Binder design against a Brevibacterium DUF3024 protein

A phenylalanine in a loop near the C-terminus marks this site on the target, a DUF3024 domain-containing protein from Brevibacterium. The site also takes in a stretch of sheet, nearby loops and helical turns, and several charged side chains.

Target sequence: MAIPERDIRRIEEWCLEHSPEELRQRTYVTCTVSRLLVTISLWNLCPGRSGEDHDWIEETFARLRYTASRGEWSIYRMNRNLRWRYYDLFMPSPDINAALRCIDRDETFAFWG

The 90-residue minibinder meets this surface mainly with three strands and two helices.

Starting sequence: MSEELKLSEEDKKILREVLEEFGKWAERHGYAVVAVFIENVVLKDEDGKKPAISLLIYAKDKETGRPRFFQYLFRDRERLREILNKIKSN

Structure prediction before any mutation:
Amino acid sequence: MAIPERDIRRIEEWCLEHSPEELRQRTYVTCTVSRLLVTISLWNLCPGRSGEDHDWIEETFARLRYTASRGEWSIYRMNRNLRWRYYDLFMPSPDINAALRCIDRDETFAFWG
Amino acid sequence: MSEELKLSEEDKKILREVLEEFGKWAERHGYAVVAVFIENVVLKDEDGKKPAISLLIYAKDKETGRPRFFQYLFRDRERLREILNKIKSN
């Protein structure tokens, strides 16, 4: 059982929608698909304090899990101790756009801040 | 000239409030704000390319020592108000 291809494409498009071309040298959003999980990361070039070397920082902040037996998406958030926690304010849904809108709204400061 | 999002004086006032309220939130939650980046960008959506503002806040988590970035994208006053209210509510 696999994630619907249309849903993968939508998540990839969503990542691009959050990655302005003008800022791609400093910040962007990616997703990584592994079996039934899609993990979303925010990348930022961390500025040096005194012209020091810049390091890219990856913040893996959201995970979308597809439950193939029910055809539904659920959301996990990353907590401050780098542990995945089920996001229980989002009811599992077959609609990937509902999950993405929930992450966009971020009403609880769980994803973007 | 017409492809950049222009902020009215009212919009600038709301943005200042966002930054002030974010500072309070960060202090309460143990983040030290290191830098704030405000940039004109173009966002692509279903309706095409639209001008927007990217607000990126670089902070350091005082508890863990890790960098943390907070990103907000907005194109209008309604979204800017939503961001403000979210910060104040959390």
């Amino acid at each position: 059982m696999a994630i619907p291809e249309r849903d993968i494409r939508r998540i990839e498009e969503w990542c691009l929608e959050h990655s302005p071309e003008e800022l791609r040298q400093r910040t962007y959003v990616t997703c990584t698909v592994s079996r039934l999980l899609v993990t979303i990361s925010l990348w930022n070039l961390c500025p040096g304090r005194s012209g020091e070397d810049h390091d890219w920082i990856e913040e893996t902040f959201a995970r979308l899990r597809y439950t193939a037996s029910r055809g539904e998406w659920s959301i996990y958030r990353m907590n401050r101790n780098l542990r995945w926690r089920y996001y229980d304010l989002f009811m599992p849904s077959p609609d990937i756009n509902a999950a993405l809108r929930c992450i966009d709204r971020d009403e609880t400061f769980a994803f973007w801040g | 000239m017409s492809e950049e999002l222009k902020l009215s004086e009212e919009d600038k006032k709301i943005l200042r409030e966002v930054l002030e309220e974010f500072g309070k939130w960060a202090e309460r939650h143990g983040y030290a704000v290191v830098a704030v980046f405000i940039e004109n960008v173009v966002l692509k959506d279903e309706d095409g390319k639209k001008p927007a503002i990217s607000l990126l806040i670089y902070a350091k988590d005082k508890e863990t020592g890790r960098p943390r970035f907070f990103q907000y994208l907005f194109r209008d006053r309604e979204r800017l108000r939503e961001i403000l209210n979210k910060i104040k509510s959390n």

All structures and outcomes here are computed by a model, and none has been confirmed by experiment. Each round makes one or two substitutions in the running best, and only an improvement is carried forward.

Round 1 makes L56N/N90L. Binder L56, on strand 2, rests against target N44, while the terminal N90 hydrogen bonds to the backbone of target E107 and lies against T108 and F109. The pair seems highly unfavorable to predicted binding. No reliable binding pose emerges, so the blame cannot be divided. Lost packing on the strand and a lost polar anchor at the terminus are both plausible causes.

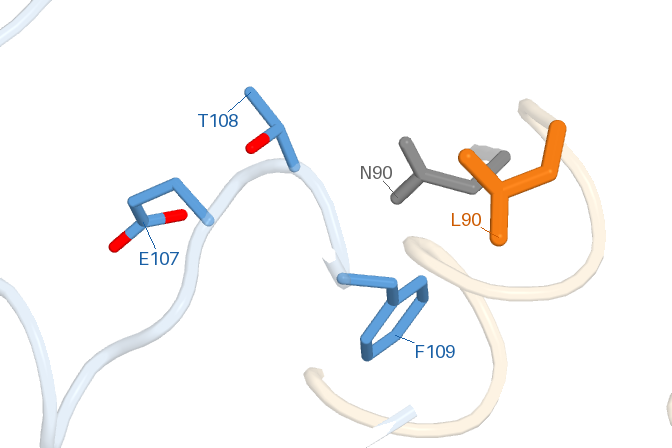
N90L beside target E107, T108 and F109, with the old side chain gray, the new one orange and target residues blue. In every panel, a dashed line is a polar contact in that particular model; some don't hold up in repeat predictions, and the text doesn't count them.

Round 2 tries F69Q on strand 3, where the ring contacts target N44, C46, I57 and E59 and the backbone hydrogen bonds to E59. The variant is predicted to bind less favorably than the running best. The glutamine instead bonds to target T27 and touches L42, which probably cannot replace the ring's broad coverage of the sheet.

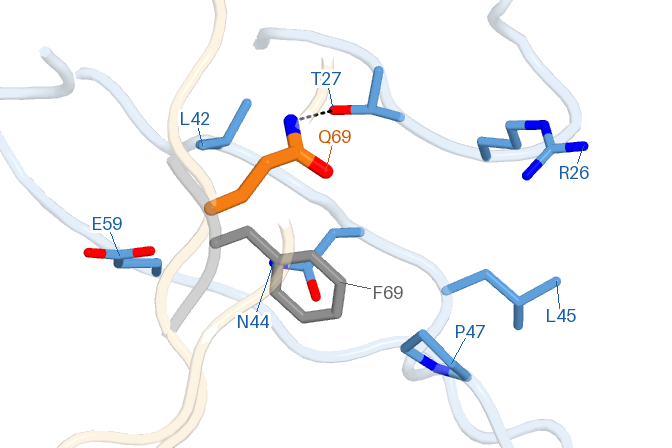
F69Q with target T27, L42, N44 and E59.

Round 3 introduces A35Q on strand 1, where the alanine has no consistent contact with the target. Following the substitution, the modelled complex shows improved binding. Q35 grazes target P47, and binder F70 gains contact with target F109. The longer side chain may fill space at the edge of the interface, though so light a touch explains little. A35Q is carried forward.

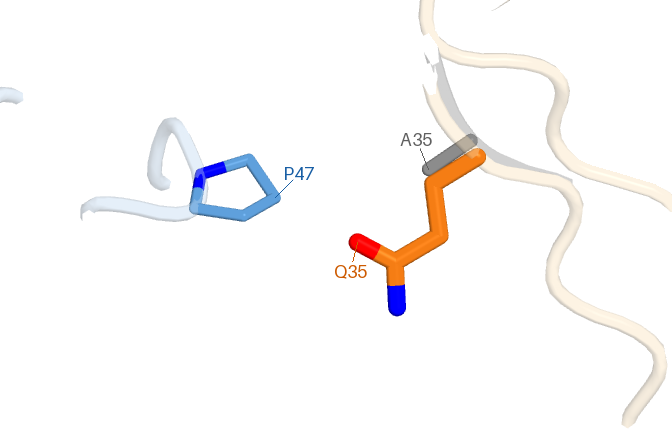
A35Q with target P47.

Round 4 makes D61Y on strand 2, replacing an aspartate that forms a salt bridge with target R80. The binder bearing it is predicted to stick far worse than the running best. The tyrosine hydrogen bonds to R80 and lies against it, but binder Y31 loses its own hold on that arginine. The new ring probably displaces an existing partner while also giving up the charge pair.

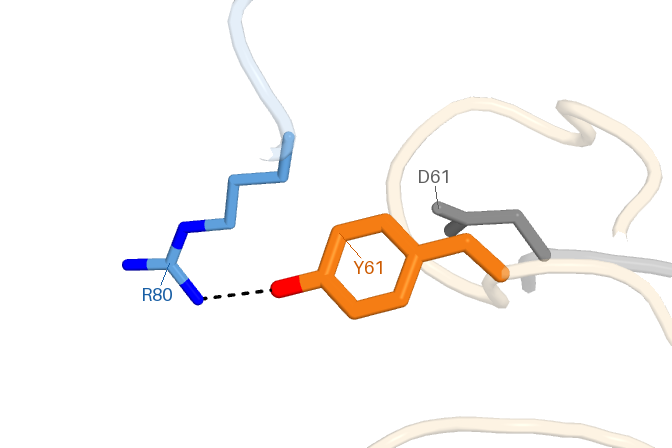
D61Y with target R80.

Round 5 combines Y58I/R68G. Binder Y58, on strand 2, covers target C46 and P47, and R68, on strand 3, forms a salt bridge with target E59. If both substitutions are made, binding is expected to be much poorer. The model cannot place this binder with confidence. Removing a ring, removing a charge pair and loosening a strand with glycine could each contribute.

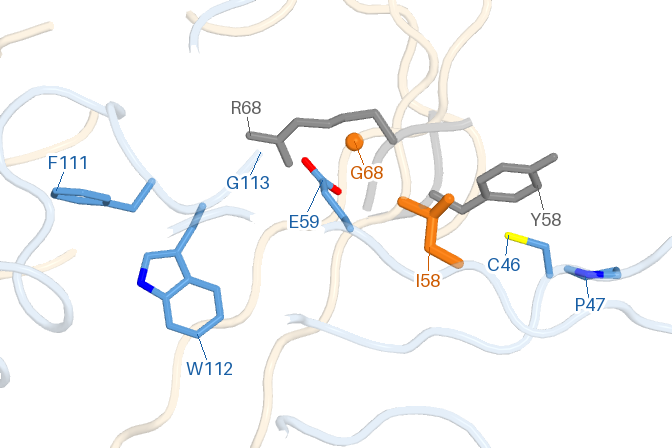
Y58I and R68G with target C46, P47, E59 and G113.

Round 6 tests L56I, at the leucine that touches target N44. Once it is introduced, the predicted interaction persists essentially unaltered. The isoleucine brushes target L23, T27 and N44. Binder Q71 gains hydrogen bonds to target T27 and W112, while contacts with target H18 and D104 disappear. These shifts may cancel out, and the leucine stays.

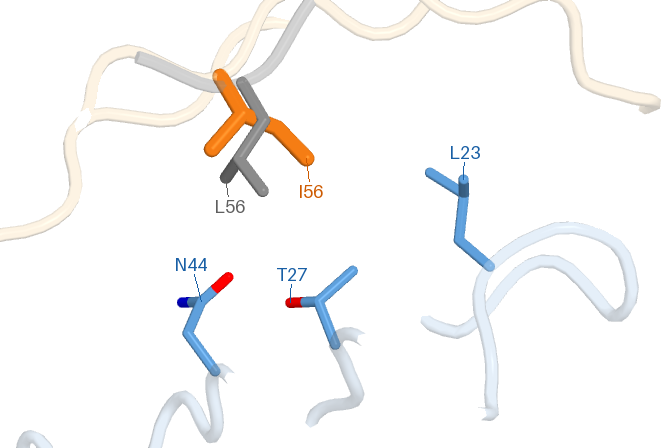
L56I with target L23, T27 and N44.

Round 7 makes F22H on helix 1, where the phenylalanine only skims target F109. Placed in the running best, it appears strongly unfavorable to computed binding. The histidine skims F109 too, so direct contact does not explain the result. Elsewhere, binder R68 loses its salt bridge to target E59, and binder F70 and Y72 lose contacts with the target's tail. A more polar ring may disturb how the binder's helix supports its sheet.

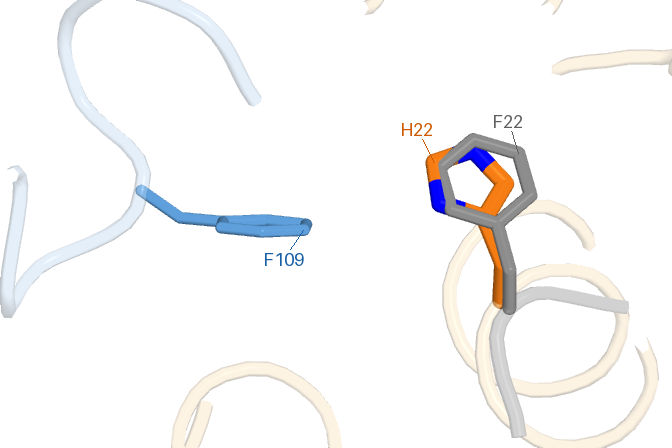
F22H with target F109.

Round 8 pairs F37M/Q71Y. Binder F37, on strand 1, sits against target P47, while Q71, on strand 3, hydrogen bonds to the backbone of target H18 and touches L42. This variant is computed to bind more favorably than the running best. M37 keeps the proline contact, and Y71 keeps the hydrogen bond while nestling among target H18, L23, T27, L42 and W112. Filling this largely nonpolar pocket is a plausible benefit, but neither substitution is tested alone. Both are carried forward.

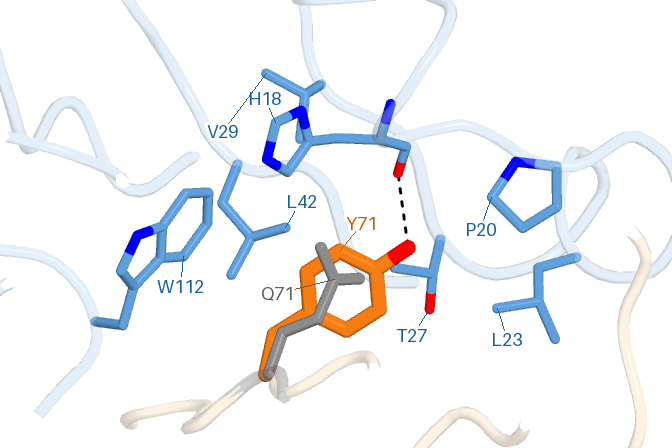
Q71Y with target H18, L23, T27, L42 and W112.

Round 9 makes R68Q/L73F on strand 3. Binder R68 now bonds to the backbone of target G113 as well as pairing with E59, and L73 leans on target H18. Following these substitutions, the modelled complex shows impaired binding. F73 reaches target H18 and P20, but Q68 scarcely meets E59 and lets go of G113. The lost polar links may be the cost, although the bulkier F73 could share the blame.

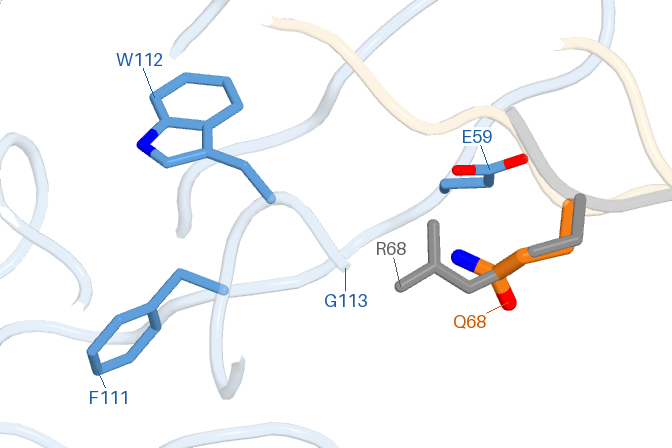
R68Q with target E59, W112 and G113.

Round 10 tries Y31E on strand 1, where the tyrosine lies along target R80 and hydrogen bonds to it. This binder is expected to stick worse than the running best. The glutamate finds no lasting partner, and binder H29 and D61 also lose their links to R80. An opposite charge is apparently not enough, perhaps because the ring holds the flexible arginine where its other partners can reach it.

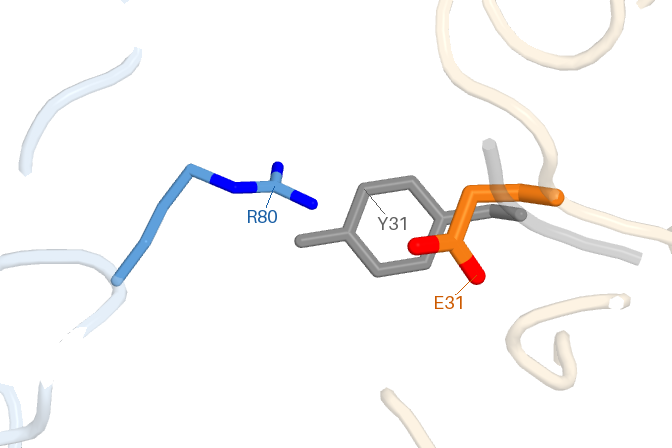
Y31E with target R80.

Round 11 combines Y71Q/K86N. Binder Y71 occupies the pocket between target H18 and W112, and K86, on helix 2, runs along target R105, D106 and E107, bonding to the R105 backbone. With both made, predicted binding is comparable. Q71 retains the H18 bond and touches L42 and W112, while N86 bonds to the backbones of R105 and D106. Either the tyrosine matters less than its contacts suggest or the asparagine compensates. The pair is not kept.

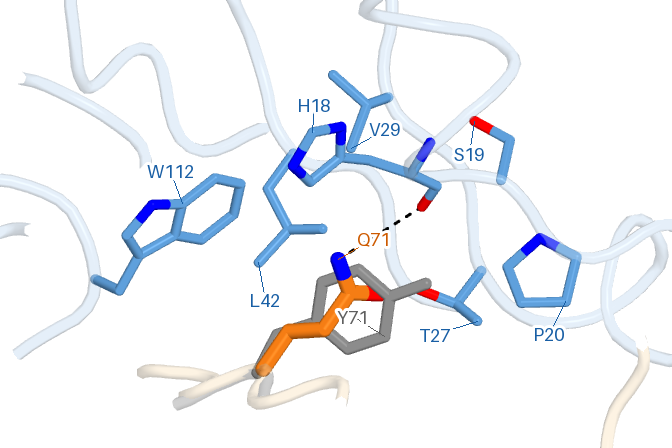
Y71Q with target H18, T27, L42 and W112.

Round 12 makes F70D/L73M on strand 3, where F70 rests on target G113 and L73 on target H18. Once they are introduced, the modelled interaction weakens sharply. M73 contacts target H18 and P20, while D70 makes only glancing contact with F109, W112 and G113. A carboxylate probably suits this aromatic end of the target poorly, though its effect is not isolated.

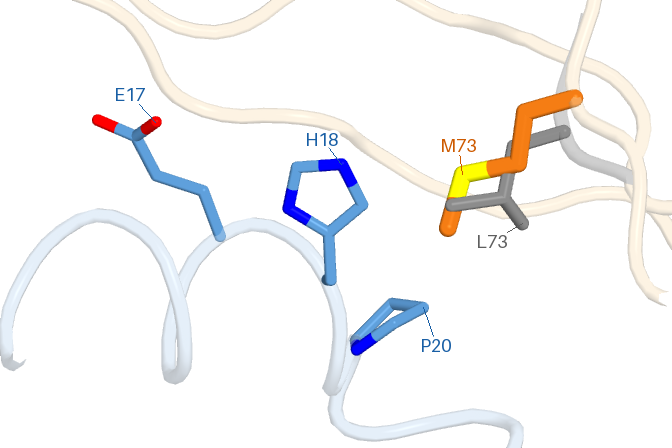
L73M with target E17, H18 and P20.

Round 13 tests R68H, at the arginine linking target E59 and the G113 backbone. The substitution seems inconsequential for predicted binding. The histidine lies against E59 and hydrogen bonds to both partners, suggesting that a full salt bridge is dispensable if both links survive. The arginine stays.

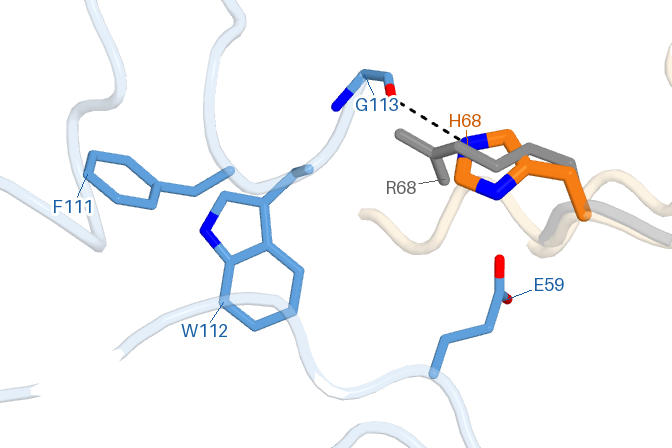
R68H with target E59, W112 and G113.

Round 14 makes N90D at the binder's terminus, which bonds to the backbone of target E107 and touches T108 and F109. In simulations of the complex, the variant is predicted to bind less favorably than the running best. D90 has no stable contact with the target. Aspartate is about the same size as asparagine, but its side chain cannot donate a hydrogen bond, and its charge is probably unwelcome near target D106 and E107.

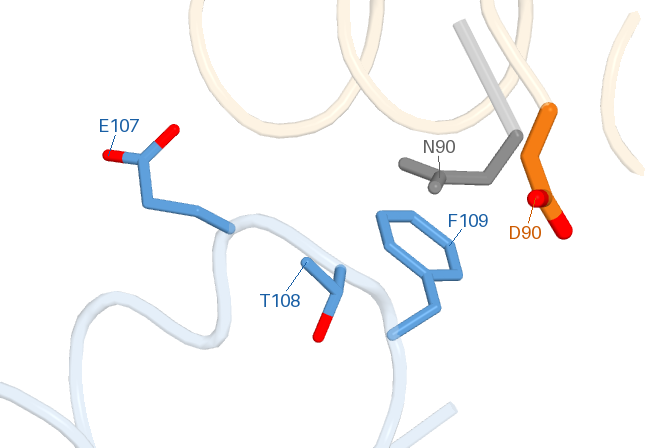
N90D with target E107, T108 and F109.

Round 15 pairs V41Y/Y72W. Binder V41, on strand 1, fits against target P20, E22 and L23. Y72, on strand 3, contacts target F109 and W112 and bonds to the W112 backbone. Following the change, computed binding is severely impaired. Y41 no longer touches P20, and W72 keeps F109 but trades W112 for G113. Binder E39 and V42 also lose packing. Either larger ring may be too bulky for its place.

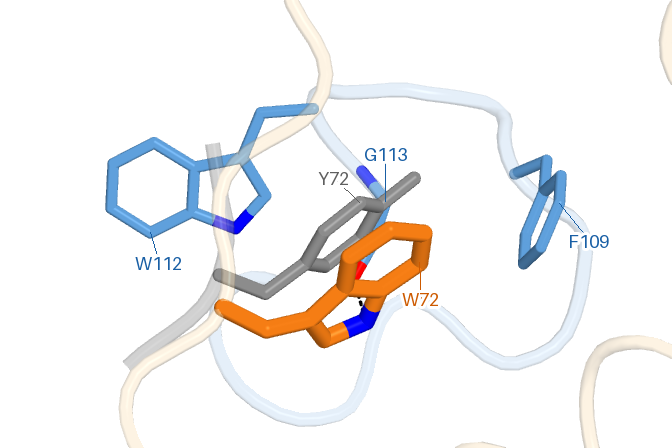
Y72W with target F109, W112 and G113.

Round 16 makes E46F/Y71A. Binder E46 lies in a loop with no regular target partner, while Y71 fills the pocket lined by target H18, L23, T27, L42 and W112. The resulting binder is predicted to stick worse than the running best. F46 just reaches target E13, and A71 is left with a backbone hydrogen bond to W112. An emptied pocket, which glutamine partly fills, is a likely reason, though the loop substitution may also matter.

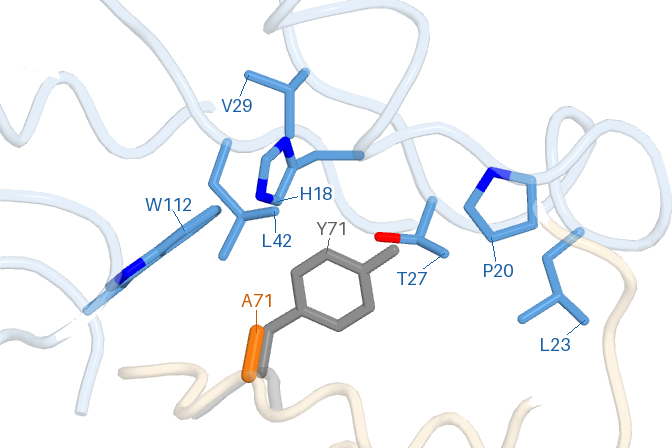
Y71A with target H18, L23, T27, L42 and W112.

Round 17 combines W25G/F69K. Binder W25, on helix 1, covers target F109 and G113, and F69 now spans target N44, P47, I57 and E59. If both are made, binding is expected to be far poorer. No dependable arrangement of the complex is found, so new contacts cannot be read. Two aromatic surfaces vanish at once, and glycine may also destabilize the helix.

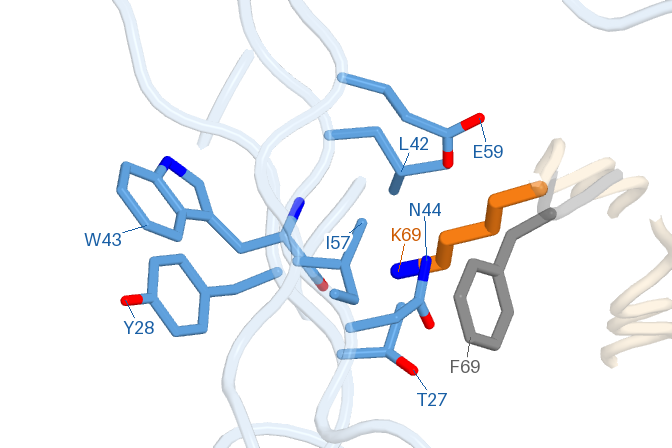
F69K, laid onto the earlier design's pose, with target L42, N44, I57 and E59.

Round 18 tries R68K, again at the arginine that joins target E59 and G113. Once it is introduced, the computed interaction remains about the same. Lysine preserves both the salt bridge and the bond to the backbone, which probably explains the tolerance. Binder E63 also gains a salt bridge with target R80, without evident benefit. The arginine is retained.

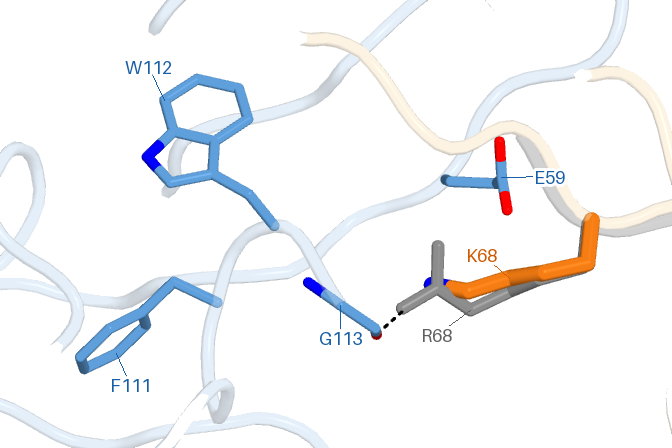
R68K with target E59, W112 and G113.

The best design overall comes from round 8 and carries A35Q/F37M/Q71Y. It is predicted to bind far better than the starting design, and its interface is modelled with confidence.

Final sequence: MSEELKLSEEDKKILREVLEEFGKWAERHGYAVVQVMIENVVLKDEDGKKPAISLLIYAKDKETGRPRFFYYLFRDRERLREILNKIKSN

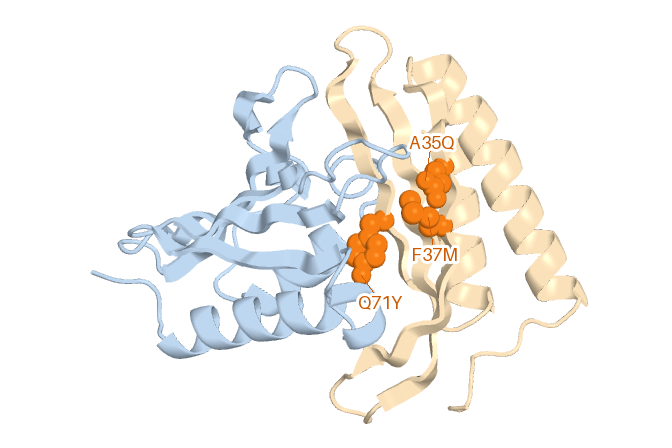
The whole final complex, with the target pale blue, the binder pale orange and the side chains changed by A35Q/F37M/Q71Y as orange spheres.

The predictions favor a binder that lays aromatic and other nonpolar side chains across the target's sheet and tail. On the sheet, binder position 69 prefers phenylalanine to glutamine, and position 56 accepts leucine or isoleucine. Binder Q35, M37 and Y58 gather around target P47. Position 71 appears to want a side chain long enough to reach target L42 and bond to the H18 backbone, as tyrosine and glutamine do. Binder W25, F70, Y72 and I87 enclose the tail from target F109 to G113, although the evidence for the first three comes from paired substitutions and I87 is untested. Binder F22 is worth keeping despite its scant contact.

The favored polar contacts are specific. Target R80 is best served by tyrosine at binder position 31 together with aspartate at 61. Position 68 suits a hydrogen bond donor that reaches both target E59 and G113, whether arginine, lysine or histidine, and position 90 suits a neutral amide. The predictions argue against acids at binder positions 31 and 90, a polar ring at 22 and a competing ring at 61. Less certainly, they also discourage an acid at 70, glycine at 25 or 68, and enlarging 41 and 72 together.